Mutating a minibinder against bacterial acylphosphatase

The target was a bacterial acylphosphatase: MSVNEAHIRVHLWIRGRVQGVFFRQSTWQRAQAIGGLRGWVRNLPDGRVEVLAQGTAPAVEALVTFCRQGPPQARVDQLERQDESPRADLAPFDMIA

The starting minibinder was: PLTREELLQISDVRDGLIAGLRALGVEDEDEINRRVNRFLARASRRFVREVYREFAAAVNGKSGTPTEAELRRVAEIARAALAAV

Folding the sequences together gives this model.
């Protein structure tokens, strides 16, 4: 099914103490709990976490809200957000390289 | 050239070593980064894969929050791996 106008797509770059704190795993778990999300989360070599998320606006915004906080041992110093046009090119939300 | 799978394994090993050092009580982020980067610069591809498998066996990667027992295992794996290089 093609993505329709009710869906949004956000691209996040998260900086801080965000690797080695189970950020990817916690984001994945939160995404599963929210439901209806496609995309991925990954660790970047420069120490950041990158998230691409697509779904309804309430689902995506709930995930963004989680990512601003991060899991308990994380310290999120900056979250950069870029809104993108939704596309039918994403699998169900998962962790990737 | 590294495959996508190998890149994922390196990423997971980096994350596990960082988590392990924190579980061992290392709080200095510069020291953590220095030790992890030294490991990744010195370890063979085969050894990195071995360490990856140990971390994968120690923690359910989809659970979100590791148990205390899993964190102790991660710390043990990190200590042994870092000492080997």
């Amino acid at each position: 099914m093609s993505v329709n106008e009710a869906h949004i797509r956000v691209h996040l770059w998260i900086r801080g103490r965000v690797q080695g704190v189970f950020f990817r795993q916690s984001t994945w778990q939160r995404a599963q709990a929210i439901g209806g999300l496609r995309g991925w989360v990954r660790n970047l070599p420069d120490g950041r976490v990158e998230v691409l998320a697509q779904g309804t606006a309430p689902a995506v915004e709930a995930l963004v809200t989680f990512c601003r906080q991060g899991p308990p041992q994380a310290r999120v110093d900056q979250l950069e957000r870029q809104d993108e046009s939704p596309r039918a090119d994403l699998a169900p939300f998962d962790m990737i390289a | 050239p590294l495959t996508r799978e190998e890149l994922l394994q390196i990423s997971d090993v980096r994350d596990g070593l960082i988590a392990g050092l924190r579980a061992l009580g290392v709080e200095d982020e510069d020291e953590i980064n220095r030790r992890v980067n030294r490991f990744l610069a010195r370890a063979s591809r085969r050894f990195v894969r071995e360490v990856y498998r140990e971390f994968a066996a120690a923690v359910n990667g989809k659970s979100g929050t590791p148990t205390e027992a899993e964190l102790r295992r991660v710390a043990e794996i990190a200590r042994a791996a870092l000492a080997a290089v």

Every structure and binding outcome here is a computed prediction, with no measurement behind it.

Round 1. K62L underperformed the starting design in silico. In the binder's loop, Lys62 had rested against the target's Trp28 and Met95 and formed a salt bridge with its Asp94. Leucine met target Phe22 and Gln25 instead, and the binder shifted, with its Arg4 taking over the bridge to Asp94. So many contacts changed that no single cause stood out.

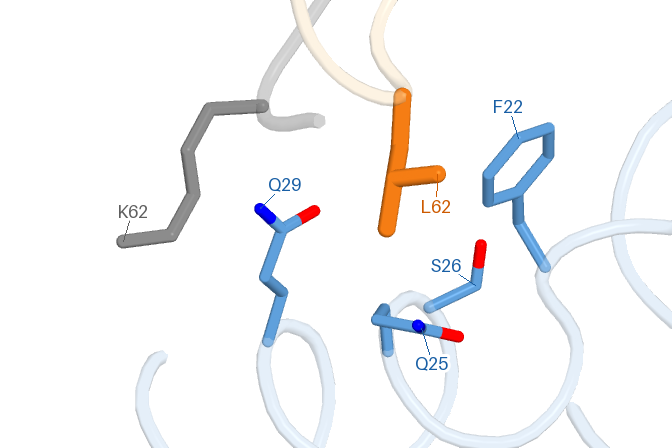
K62L near target Phe22, Gln25 and Gln29, with the old binder overlaid on the new pose, the old side chain gray, the new one orange and target residues blue. Throughout, dashed lines are the polar contacts of just the one model drawn; a bond that most other predictions lack is treated as absent in the text.

Round 2. G64L was predicted to bind far better. The loop glycine had offered only a backbone hydrogen bond to target Ser26, whereas leucine lay against both Ser26 and Phe22. Covering that aromatic ring with a nonpolar side chain probably helped. Elsewhere, binder Arg4 gained target Asp94 and Met95, and binder Leu7 reached Ala97, although binder Ala19 and Arg22 lost contacts. This became the parent sequence.

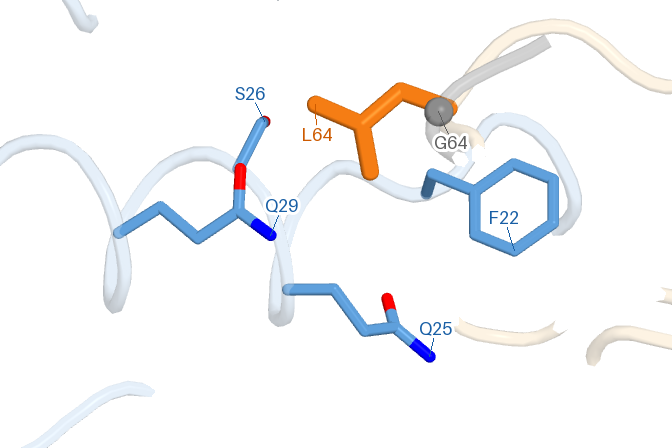
G64L near target Phe22, Ser26 and Gln29, with the old binder overlaid on the new pose.

Round 3. S63D ranked lower than the new parent sequence. Binder Ser63 had only grazed target Phe22, and aspartate found no lasting partner. The contacts did little to explain the drop, though an added charge may have unsettled the loop.

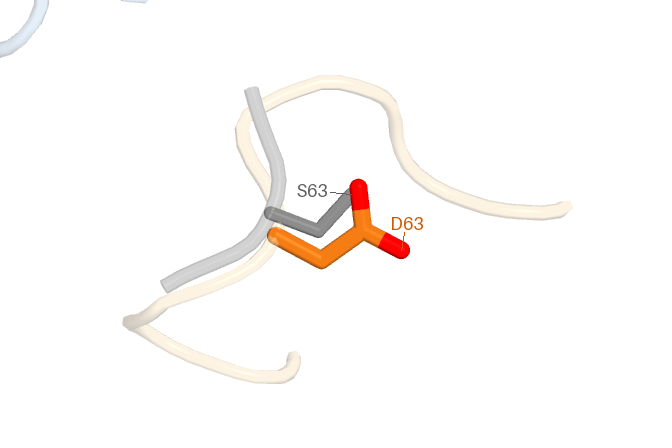
S63D, with no target residue near enough to be drawn.

Round 4. D15S+K62L underperformed by a wide margin, and the model could not place the binder reliably. Asp15, in the binder's first helix, had formed a salt bridge with target Arg24 and hydrogen bonds to Asn43 and the Gly20 backbone. A short, neutral serine could hardly replace that network. Binder Lys62 no longer held a steady contact, but either mutation could have contributed.

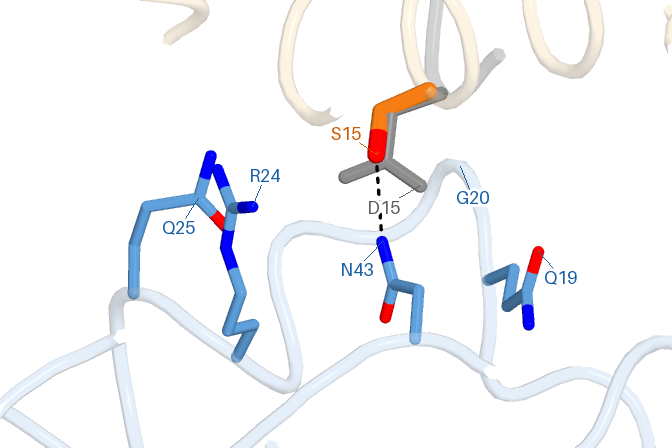
D15S beside target Gly20, Arg24 and Asn43.

Round 5. R14N+N33E was much less likely to bind, by the model. Binder Arg14 had leaned on target Asn43 from the first helix, while Asn33, in the second, hydrogen-bonded to the backbone of target Pro45. No dependable complex emerged. Together the mutations made the binder more negative, but their effects could not be separated.

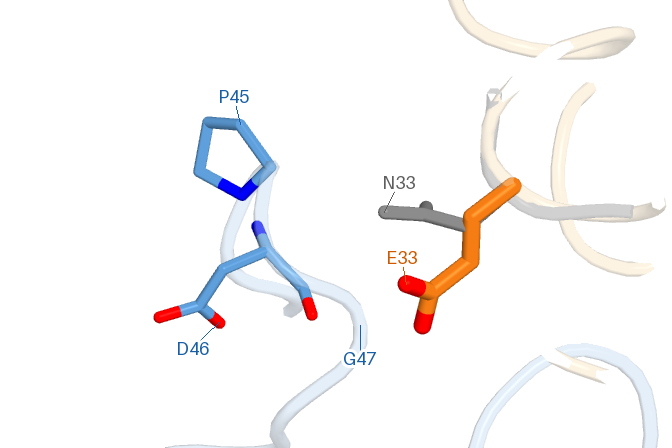
N33E near target Pro45, Asp46 and Gly47, with the variant overlaid on the earlier design's pose.

Round 6. L8I+R14H ranked far lower. In the parent sequence, Leu8 had touched target Ile96, and Arg14 had touched target Asn43. Isoleucine branches closer to the backbone than leucine, and histidine is shorter than arginine, so either might have spoiled the first helix's fit. The variant's placement was too uncertain to tell.

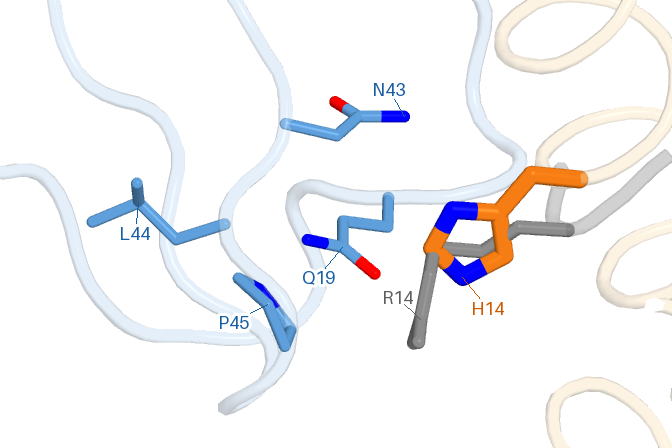
R14H beside target Gln19, Asn43 and Pro45.

Round 7. K62L, now alone on the parent sequence carrying Leu64, was predicted to bind far worse. Neither lysine nor leucine made a persistent target contact here, so the contacts offered no explanation. Since leucine lost in both backgrounds, lysine may have helped the loop keep a suitable shape. The result also meant that round 4 could not be blamed on D15S alone.

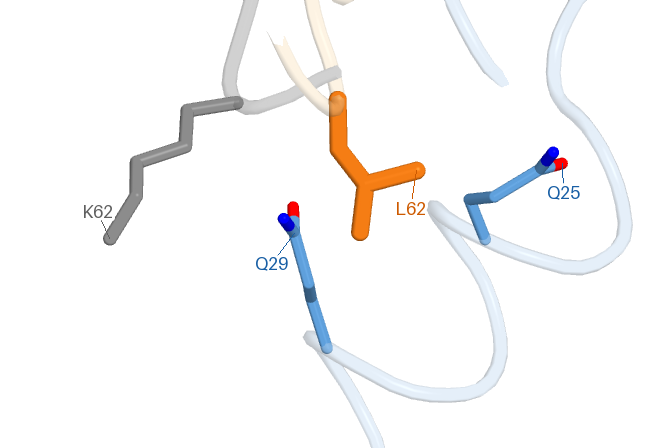
K62L with target Gln25 and Gln29.

Round 8. S11D strongly underperformed in silico. From the binder's first helix, Ser11 had hydrogen-bonded to target Arg24 and Asn43. Aspartate made a backbone hydrogen bond with Arg24 and touched target Ala97, but lost Asn43 and gained no salt bridge. Another acid beside the binder's Asp12 and Asp15 may have crowded too much negative charge together.

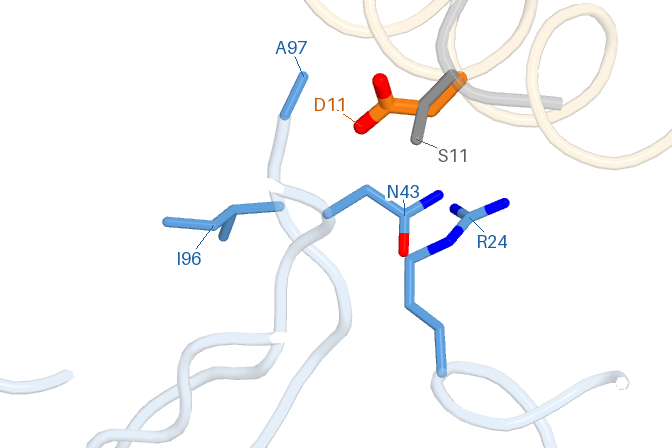
S11D among target Arg24, Asn43, Ile96 and Ala97.

Round 9. With R4H+L8R, the design ranked far lower. Binder Arg4 had paired with target Asp94 and hydrogen-bonded to the Met95 backbone. Histidine did neither, and the new Arg8 took over both interactions, giving up leucine's contact with target Ile96. Binder Ser11 also lost target Asn43. Supplying the same charge pair from one helical turn away was apparently not enough.

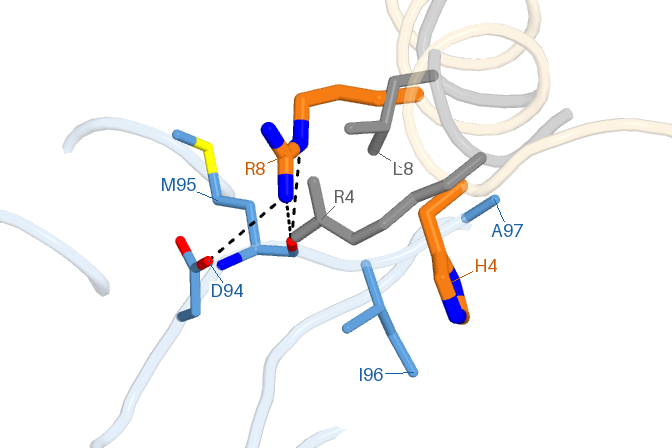
R4H+L8R alongside target Asp94, Met95, Ile96 and Ala97.

Round 10. R22Y ranked about level with the parent sequence and was not kept. Binder Arg22, in the first helix, had lain against target Arg17 despite their like charges and hydrogen-bonded to the Gln19 backbone. Tyrosine kept the Arg17 contact without the repulsion or the hydrogen bond. Binder Arg14 gained bonds to target Gln19 and Pro45, while binder Ser11 and Asn33 lost theirs to Asn43 and Pro45, so the changes may have cancelled.

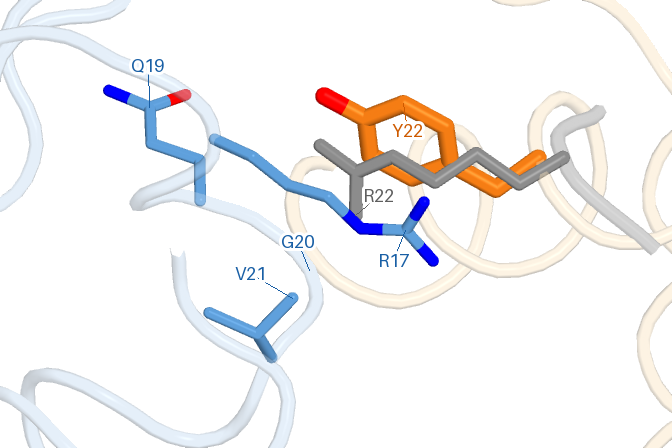
R22Y next to target Arg17, Gln19 and Gly20.

Round 11. The model rated L7I+R22K much less likely to bind, and gave it no trustworthy pose. Binder Leu7 had contacted target Ala97, and binder Arg22 had reached Arg17 and Gln19. Both mutations preserved chemical class, suggesting that shape or hydrogen-bonding reach mattered at one position or both.

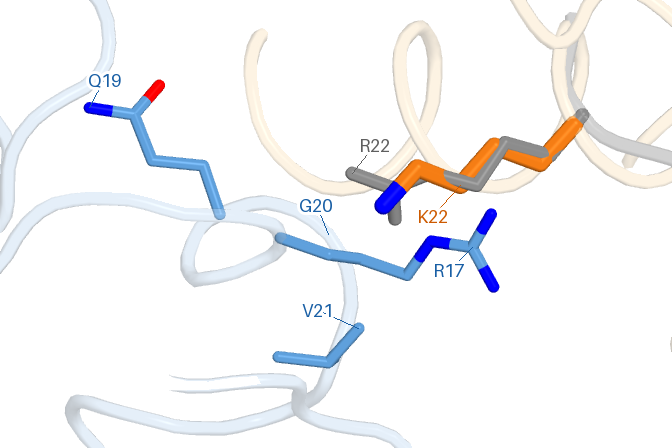
R22K near target Arg17, Gln19 and Gly20, with the variant overlaid on the earlier design's pose.

Round 12. I18Y+P66Y outperformed the parent sequence in silico. In the first helix, Ile18 had touched target Gln19 and Gly20, and tyrosine kept only Gln19. In the loop, Tyr66 retained proline's contact with target Phe22 and added a backbone hydrogen bond to Gln73. Binder Thr65 also reached Gln73, and binder Arg14 reached Gln19. Replacing proline frees a backbone amide and relaxes the chain, which may have helped, but neither mutation was tested alone. Both joined G64L in the parent sequence.

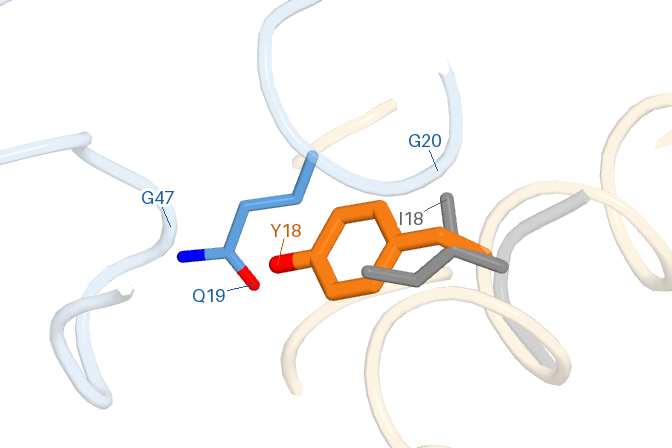
I18Y beside target Gln19, Gly20 and Gly47.

Round 13. V59L+L64Y was predicted to bind about as well as the updated parent sequence, which stayed in place. Loop residue Val59 had only brushed target Phe22, and leucine made fuller contact. Binder Tyr64 still covered target Phe22 and Gln29 but traded Ser26 for Gln25. The extra bulk brought no evident net benefit.

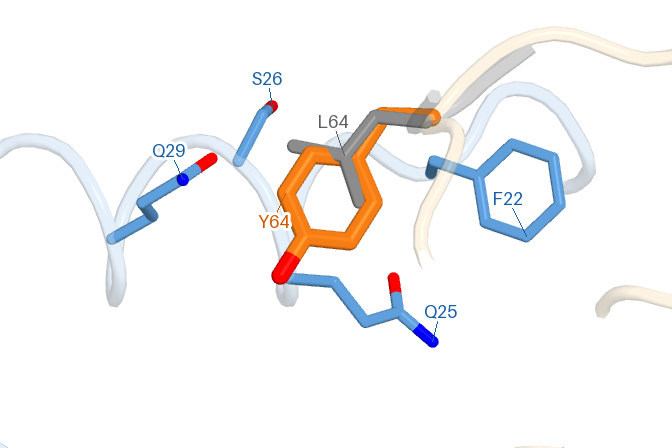
L64Y against target Phe22, Gln25, Ser26 and Gln29.

Round 14. L7D+S11R ranked far lower, with no convincing bound arrangement. Aspartate put a charge where binder Leu7 had met the nonpolar Ala97 of the target. Arginine put a long, positive side chain where the small Ser11 had bonded to target Arg24 and Asn43. Either mismatch could plausibly account for the loss.

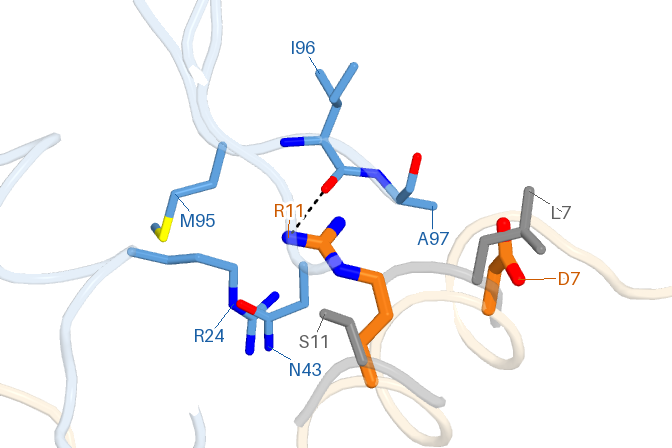
L7D+S11R near target Arg24, Asn43 and Ala97.

Round 15. D12F was predicted to bind far worse. Asp12, in the binder's first helix, had formed a salt bridge with target Arg24, which a bulky, uncharged ring cannot do, and the binder's position became uncertain. As a lone mutation, this pointed to a need for the acid, although the size of phenylalanine may also have hurt.

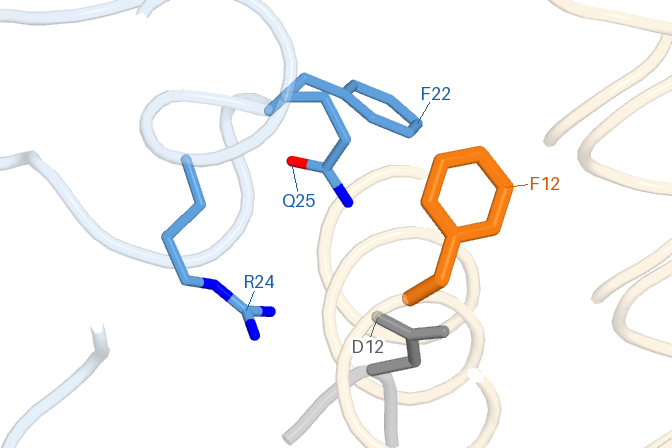
D12F beside target Phe22, Arg24 and Gln25.

Round 16. R14F+Y66R underperformed heavily in silico. Binder Arg14 had rested on target Gln19 and Pro45, while binder Tyr66 had engaged Phe22 and Gln73. The mutations exchanged a flexible charge for a ring in the helix and did the reverse in the loop. Without a reliable structure, the cause remained unresolved.

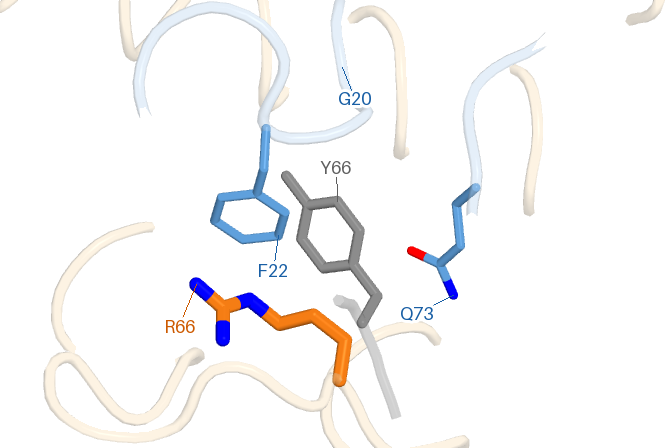
Y66R near target Gly20, Phe22 and Gln73, with the variant overlaid on the earlier design's pose.

Round 17. L64F left the ranking essentially unchanged and was not adopted. Phenylalanine kept leucine's contacts with target Phe22, Ser26 and Gln29 and added Gln25, while binder Ala19 lost target Gly20. Leucine seemed already large enough to cover this patch.

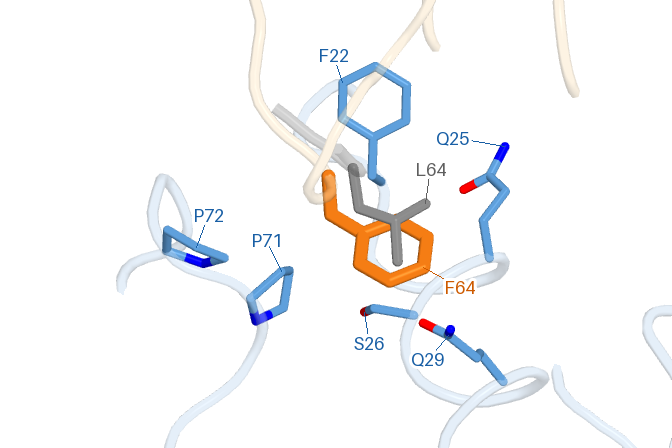
L64F among target Phe22, Gln25, Ser26, Gln29 and Pro72.

Round 18. R4F+D15A was far less likely to bind, by the model, which settled on no clear pose. The mutations removed the binder charges that had paired with target Asp94 and Arg24, along with side-chain groups able to hydrogen-bond to Met95, Gly20 and Asn43. Losing these polar anchors was a likely cause, though each one's share was unknown.

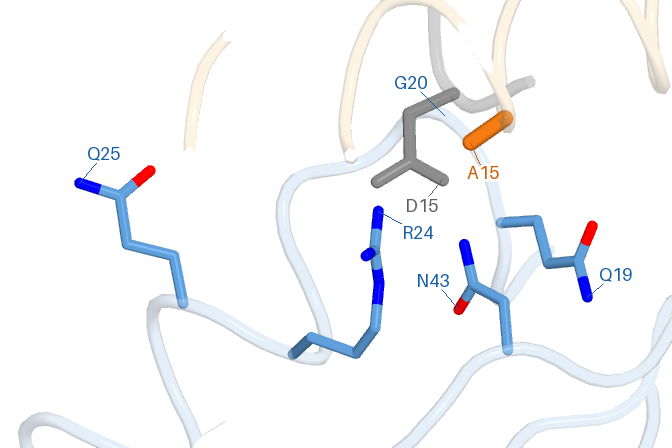
D15A beside target Gly20, Arg24 and Asn43.

Round 19. N33Q performed on a par with the parent sequence in silico and was left out. Glutamine, in the binder's second helix, stayed against target Asp46 but lost asparagine's hydrogen bond to the Pro45 backbone. That bond therefore appeared dispensable.

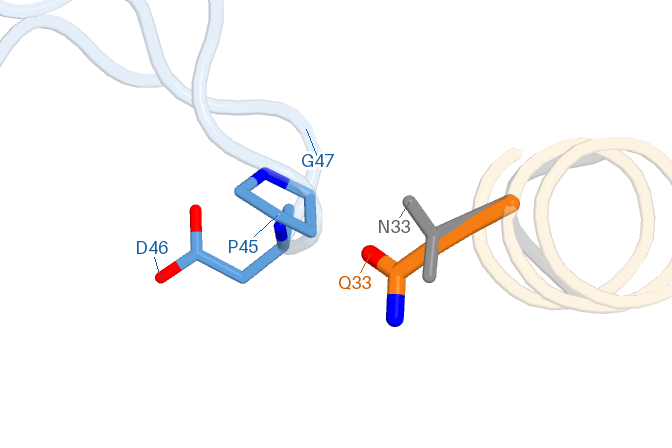
N33Q next to target Pro45, Asp46 and Gly47.

The best design overall came from round 12 and carried I18Y+G64L+P66Y. It ranked far higher than the start, and its interface was predicted with confidence.

Its sequence was: PLTREELLQISDVRDGLYAGLRALGVEDEDEINRRVNRFLARASRRFVREVYREFAAAVNGKSLTYTEAELRRVAEIARAALAAV

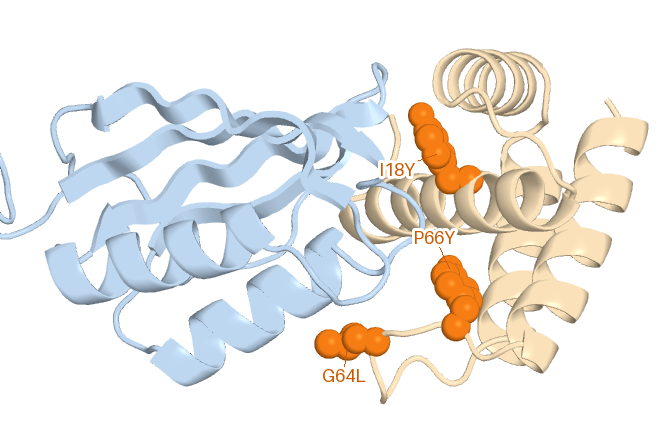
The whole final complex, with the target pale blue, the binder pale orange and side chains that differ from the start shown as orange spheres.

Against this target, the predictions favored a helix with a polar center. Binder Asp12 and Asp15 paired with target Arg24, while a small, neutral Ser11 bonded to both Arg24 and Asn43. Nearby, binder Arg4 met target Asp94, and leucines at positions 7 and 8 covered target Ile96 and Ala97. The evidence was most direct for Ser11 and Asp12, since the others were only mutated in pairs.

The predictions also favored a loop that covered target Phe22 with sizeable nonpolar or aromatic side chains. Leucine at binder position 64 gave the largest gain, and phenylalanine served about as well. Tyrosines at 18 and 66, facing target Gln19 and Phe22 respectively, helped as a pair, while positions 22 and 33 tolerated tyrosine and glutamine. The model disfavored aspartate at binder positions 11 and 63, phenylalanine at 12, paired mutations that stripped the helix of its charged anchors, and leucine at 62, even when the lysine there had no steady target partner.